# Substitutions in a minibinder against a Kribbella MORN repeat protein

A cysteine lies among the strands of this target's binding site, with valine, alanine, isoleucine and leucine side chains nearby and charged residues around them. The target is a MORN repeat protein from Kribbella, possibly a single domain of it, and the binder is a 71-residue minibinder with three helices.

Target sequence: MTAAAQEPLAPDVDGAWFRLEVEDPAAGAPYGQYHREDDLIWAEFYAGGALRSGRLVGHLRPDGSFDAAYCLIGATGELISGECHSVPEFDAQGNIRITDHFRRSDGTTGTSHIRQIPAPVREA

Starting binder sequence: GELPPVSDAQLEDIKKQFERTLKRAFKDDPEQEARIRERFAELEKSVTKEQFAAALASFRKLLREYLAARQ

Computed backbone of the complex, before any changes:
């Protein structure tokens, strides 16, 4: 018997906040909140770096990864859309890290990472 | 959260509103409109009517924000 029988379940992203991993966090980066209800995934993205705002909708696969479509408004007002396959995993500290394998509408593909952050303090 | 029930007729109206907004937002990029339509067709098969209506509304909200900035 291997440790594979003890592998943790895929993380549940419902309610979790994330920030895009960037080389210099002090320069700012987009962030957002993910939600899940049954197999539905959705998210709202907030300003940081080259992004003004965005939305994502998708659906879970049985293995806990998900497929999604997104649309973004860039900092200069451009509309960008694409799709991604997203893989949430726990990091060594027990926080969620999502690897996004994306394909933009212009055919550009890539990989990005977002990492769970504490819920932002927004109320006074 | 809990989603309100959606009838077939209500869903049809929501889909038509979404389609109109999508065509306007991607007026100059029909290939991109088609890709988004395809993604939402797949989503429709994977979720309930209520969930699909909510997904359409969420995406449309961003598209309306984009369109408002352009007028």
């Amino acid at each position: 018997m291997t440790a594979a029988a003890q592998e943790p379940l895929a993380p549940d992203v419902d309610g979790a906040w994330f920030r895009l991993e960037v080389e210099d966090p002090a320069a700012g980066a987009p962030y957002g909140q993910y939600h899940r209800e049954d197999d539905l995934i959705w998210a709202e993205f907030y300003a940081g770096g080259a992004l003004r705002s965005g939305r994502l909708v998708g659906h879970l696969r049985p293995d806990g990864s998900f497929d999604a479509a997104y649309c973004l408004i860039g900092a200069t007002g451009e509309l960008i859309s694409g799709e991604c396959h997203s893989v949430p995993e726990f990091d060594a500290q027990g926080n969620i890290r999502i690897t996004d394998h994306f394909r933009r509408s212009d055919g550009t593909t890539g990989t990005s990472h977002i990492r769970q952050i504490p819920a932002p303090v927004r109320e006074a | 959260g809990e989603l309100p029930p959606v009838s077939d007729a209500q869903l049809e109206d929501i889909k038509k509103q979404f389609e109109r907004t999508l065509k306007r937002a991607f007026k100059d990029d029909p290939e991109q409109e088609a890709r988004i339509r395809e993604r939402f067709a797949e989503l429709e098969k994977s979720v309930t009517k209520e969930q699909f209506a909510a997904a359409l509304a969420s995406f449309r909200k961003l598209l309306r924000e984009y369109l408002a900035a352009r007028q």

All structures and outcomes here are computed rather than measured, so real binding may differ. Each variant is built on the working design, the best one so far, and compared with it. Substitutions always refer to the binder.

## V47R/Y66W

With V47R/Y66W, predicted binding deteriorates sharply versus the starting design. Binder V47, in a loop, rests against target L40, while binder Y66 on helix 3 lies over target I73 and L79. The variant cannot be placed reliably on the target, so its contacts are unknown. Arginine brings a charge to a nonpolar contact and tryptophan needs more room than tyrosine, so either could be responsible.

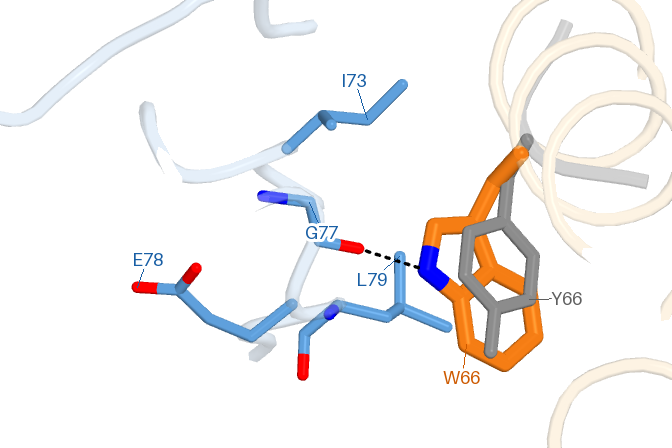
Y66W beside target I73, G77, E78 and L79, with the old side chain in gray, the new one in orange and target residues in blue. Only one of the repeated predictions is pictured each time, with dashes for its possible hydrogen bonds; some don't hold up in repeat predictions, and the text doesn't count them.

## F59Y/Y66R

Modelling F59Y/Y66R suggests much poorer binding to the target. Binder F59, on helix 3, sits against target V57, A69, Y70 and C71, the cysteine of the site. Tyrosine adds a hydroxyl that may find no partner there, while arginine at position 66 removes the ring covering target I73 and L79. No dependable complex emerges, and the two effects cannot be separated.

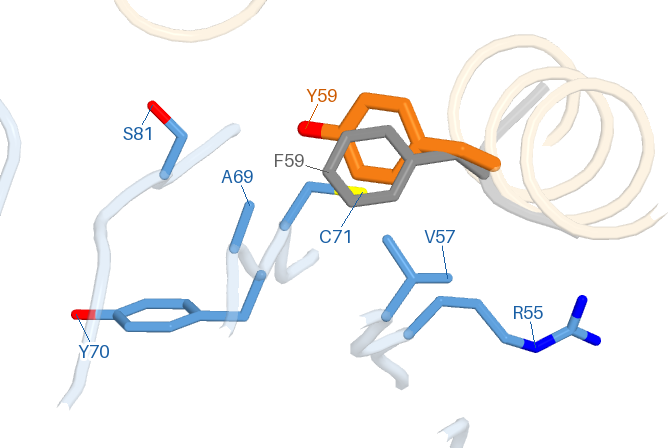
F59Y, overlaid on the earlier design's pose, with target R55, V57, A69, Y70, C71 and S81.

## L43Y/F59I

Variant L43Y/F59I is predicted to be affinity-lowering. On helix 2, binder L43 touches target V57, G58 and H59, of which tyrosine keeps only V57. Isoleucine at binder position 59 retains target C71 and reaches R55, but gives up V57, A69 and Y70.

Elsewhere, binder R39 and F40 lose their packing against target A69 and V57, respectively. A new backbone hydrogen bond from binder E2 to target E37 apparently does not make up for the thinner nonpolar coverage.

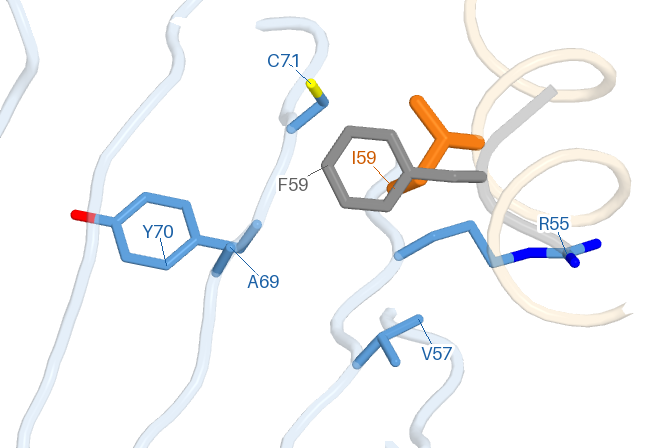
F59I with target R55, V57, A69, Y70 and C71.

## Y66R

Computed affinity following Y66R turns out far lower, and the binder has no trustworthy placement. Here the substitution stands alone, so it is enough to cause a large loss without F59Y. The likely reason is that target I73 and L79 offer branched hydrocarbon surfaces, which suit a tyrosine ring better than a flexible, charged side chain.

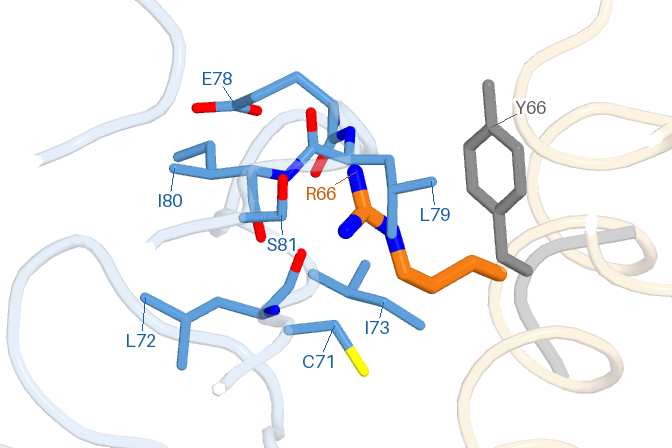
Y66R, superimposed on the earlier design's pose, near target C71, I73, E78, L79 and S81.

## I36G/E65R

The expected effect of I36G/E65R on binding is strongly negative. Binder I36 on helix 2 only grazes target S81, whereas binder E65 on helix 3 hydrogen-bonds to target S53 and leans on I73. The variant's binding mode is uncertain. Glycine could loosen helix 2, and arginine reverses a charge in the neighbourhood of target R52 and R55, but neither explanation is tested separately.

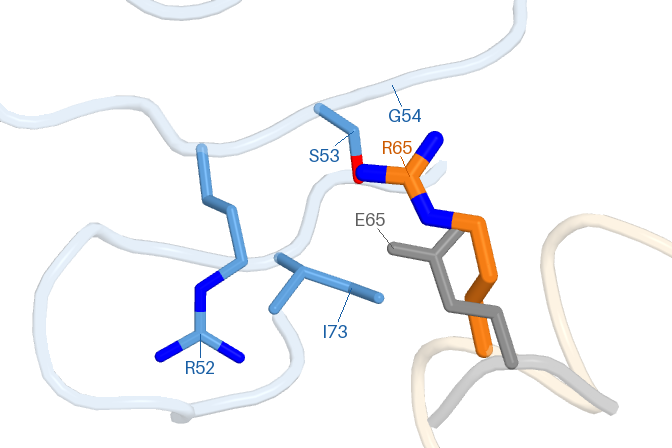
E65R, laid over the earlier design's pose, with target R52, S53, G54 and I73.

## F26W

For F26W, the predicted outcome is a large loss of affinity. Binder F26 reaches from helix 1 to target L79 and S81. Tryptophan keeps both and adds target C71, so the contacts do not explain the loss. The larger ring may strain the surrounding packing, and touching more of the target need not mean fitting it better.

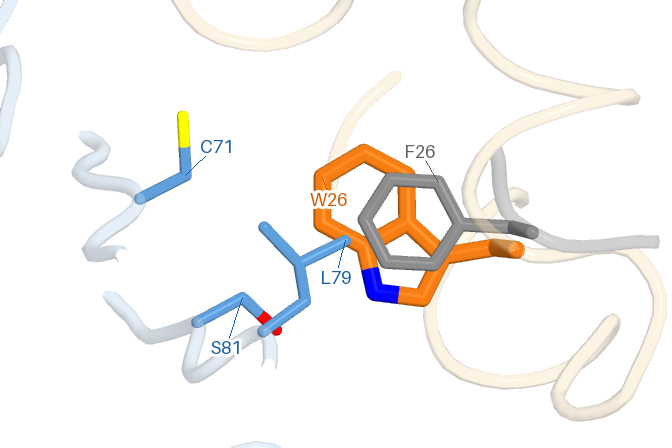
F26W with target C71, L79 and S81.

## F40Q/V47L

With F40Q/V47L, modelled binding falls far below that of the working design. Binder F40 on helix 2 contacts target V57, and binder V47 meets target L40. The variant yields no reliable arrangement. Leucine preserves the loop's nonpolar character, while glutamine puts a polar amide in place of an aromatic ring, which makes F40Q the likelier cause on chemical grounds.

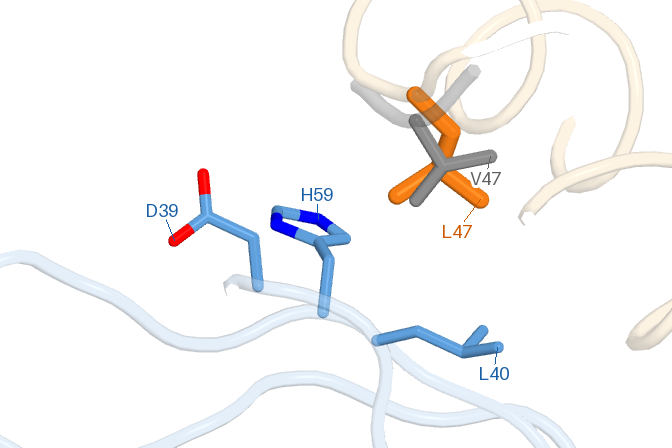
V47L with target D39, L40 and H59.

## S58A/R64E

Evaluating S58A/R64E suggests much poorer predicted binding. Both positions are on helix 3, where binder S58 makes a backbone hydrogen bond with target R55 and binder R64 has no lasting contact with the target. The variant's placement is unresolved, and the old contacts offer little explanation, since alanine has the same backbone. The charge reversal might disturb interactions within the binder.

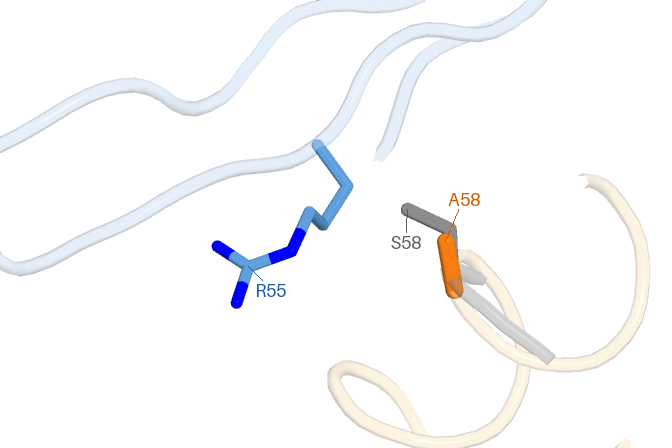
S58A beside target R55.

## Q32L/F59V

Variant Q32L/F59V is computed to be strongly affinity-lowering. Binder Q32 on helix 2 hydrogen-bonds to target S81 and also touches S105, and a leucine side chain cannot form such a bond. At binder position 59, valine is probably too short to span target V57, A69, Y70 and C71. No convincing complex is available to apportion the loss, and the starting sequence remains the working design.

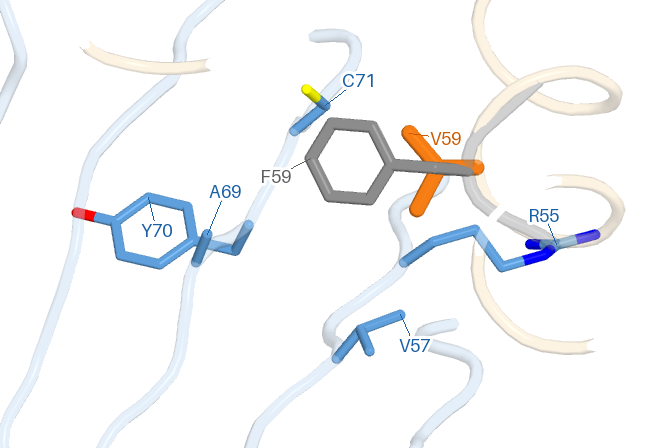
F59V with target R55, V57, A69, Y70 and C71.

## K45E/V47L

Predicted affinity following K45E/V47L turns out higher, and both substitutions enter the working design. Binder position 45, on helix 2, makes no persistent target contact as either lysine or glutamate. In the loop, leucine rests on target L40 just as valine does.

The longer leucine may fit more snugly, or glutamate may alter the charge balance of helix 2, so neither can take the credit alone. The result does show that V47L can be tolerated, which strengthens the suspicion about F40Q in the earlier pairing.

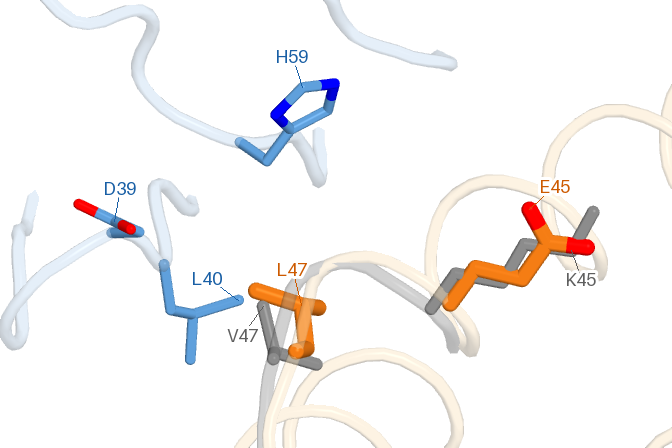
V47L and K45E, with target D39, L40 and H59.

## E19L/L62G

The modelled effect of E19L/L62G on binding is positive, and both are carried forward. Binder position 19, on helix 1, has no regular target partner before or after. Binder L62 on helix 3 contacts target S53, G54, R55, C71, L72 and I73, whereas glycine only brushes R55, C71 and I73.

Other contacts rearrange. Binder E65 trades its hydrogen bond to target S53 for a salt bridge with R55, and binder L47 reaches target D39. Binder S58 loses its bond to target R55, and binder R39 leaves target A69. Removing the leucine may let helix 3 settle differently against the strands, though the new leucine at position 19 could also help by stabilizing the binder's fold.

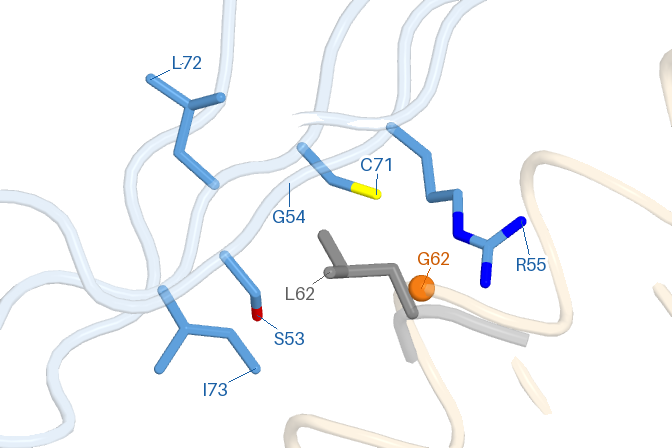
L62G with target S53, G54, R55, C71, L72 and I73.

## S46T/G62L

With S46T/G62L, expected binding deteriorates greatly versus the working design. At binder position 46 on helix 2, threonine touches target H59 as serine does. Leucine at position 62 recovers its former contacts, and the hydrogen bonds from binder S58 and E65 to target R55 and S53 return. Binder E65 also meets target I73 but loses its salt bridge with R55.

This reversal fits the idea that a small residue suits position 62. However, threonine is branched near the backbone and may sit awkwardly in the helix, so it could share the blame.

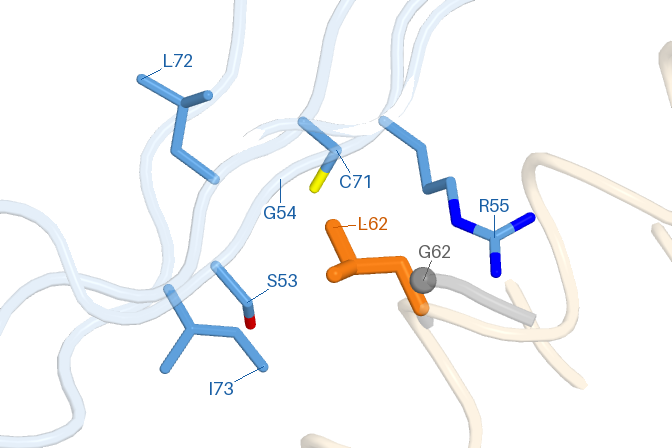
G62L with target S53, G54, R55, C71, L72 and I73.

## Q51Y

Modelling Q51Y points to far weaker binding, with no well-defined position for the binder. In the working design, Q51 on helix 3 hydrogen-bonds to the backbone of target E37 and lies against L40. Tyrosine can form hydrogen bonds too, but its rigid ring holds the polar group farther out, probably beyond where this backbone partner can use it.

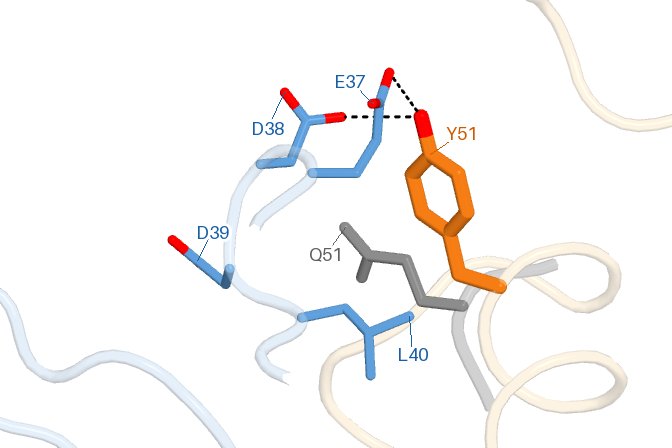
Q51Y with target E37, D38, D39 and L40.

## R39K

Variant R39K is predicted to be affinity-enhancing and becomes the working design. Binder R39, on helix 2, forms a salt bridge with target E83. Lysine preserves that bridge and also nestles against target A68 and E83. Nearby, binder R35 and I36 gain packing with target S105 and S81, respectively, while binder L47 loses target D39.

Because the substitution stands alone, the gain belongs to it. The slimmer lysine plausibly keeps the charge pairing while letting this part of helix 2 fit more closely.

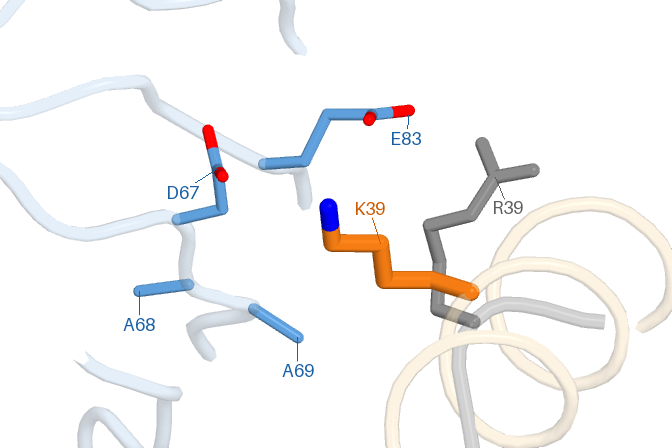
R39K with target D67, A68, A69 and E83.

## Q32S/Y66E

Computed affinity after Q32S/Y66E is much lower, and the complex cannot be modelled with confidence. Serine may be too short to reproduce the hydrogen bond from binder Q32 to target S81, or its contact with S105. Glutamate at binder position 66 brings a charge to target I73 and L79. That echoes Y66R with the opposite sign, although the pairing leaves its share of the loss uncertain.

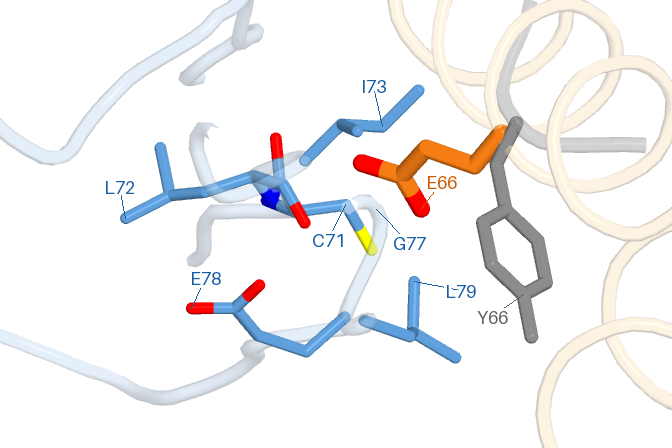
Y66E with target C71, L72, I73, G77, E78 and L79.

## F59V

The predicted effect of F59V on binding is strongly negative, so the working design keeps its phenylalanine. That ring still covers target V57, A69, Y70 and C71, whereas the valine variant finds no reliable fit. F59V therefore needs no help from Q32L to do harm. Hydrophobicity alone seems insufficient here, as valine lacks the ring's reach and is also less favourable in a helix.

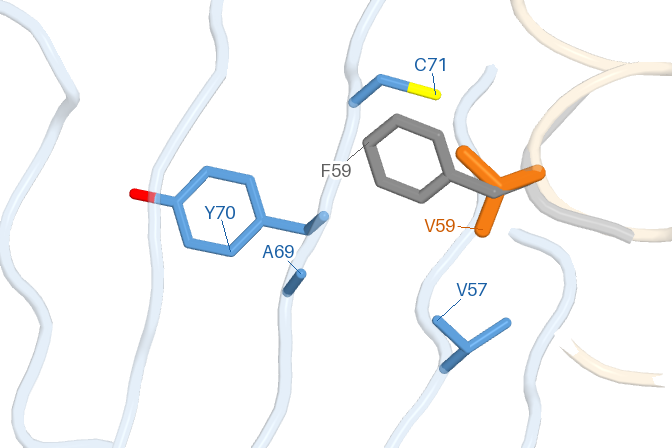
F59V, overlaid on the earlier design's pose, with target V57, A69, Y70 and C71.

## E19L/R39K/K45E/V47L/L62G

The best design overall carries E19L/R39K/K45E/V47L/L62G. Its predicted binding is far better than that of the starting design, and its interface is modelled with confidence.

Final binder sequence: GELPPVSDAQLEDIKKQFLRTLKRAFKDDPEQEARIREKFAELEESLTKEQFAAALASFRKGLREYLAARQ

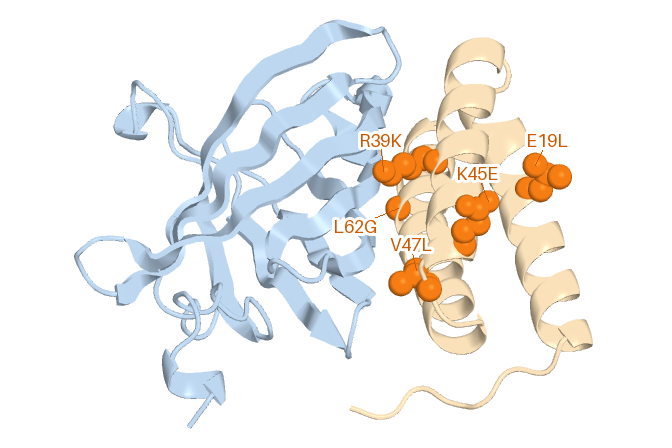
The whole final complex, with the target in pale blue, the binder in pale orange and side chains that differ from the start as orange spheres.

## What this target wants from a binder

The predictions favor aromatic rings of the right size over the target's nonpolar strands: binder F59 on target V57, A69, Y70 and C71, binder Y66 on target I73 and L79, and binder F26 on target L79 and S81. Binder F40, L43 and L47 extend this nonpolar face across target V57, H59 and L40, though the evidence for them comes from paired substitutions.

Around that face, the predictions favor binder Q51 for its hydrogen bond to the backbone of target E37, and lysine over arginine at position 39, opposite target E83. Binder Q32, which bonds to target S81, also appears worth keeping. Glycine seems preferable to leucine at position 62, but this preference is never isolated, and neither are the contributions of binder L19 and E45.

The clearest things to avoid, by these predictions, are shrinking binder F59 to valine, enlarging F26 to tryptophan, replacing Q51 with tyrosine, and putting arginine, or probably any charged side chain, at position 66.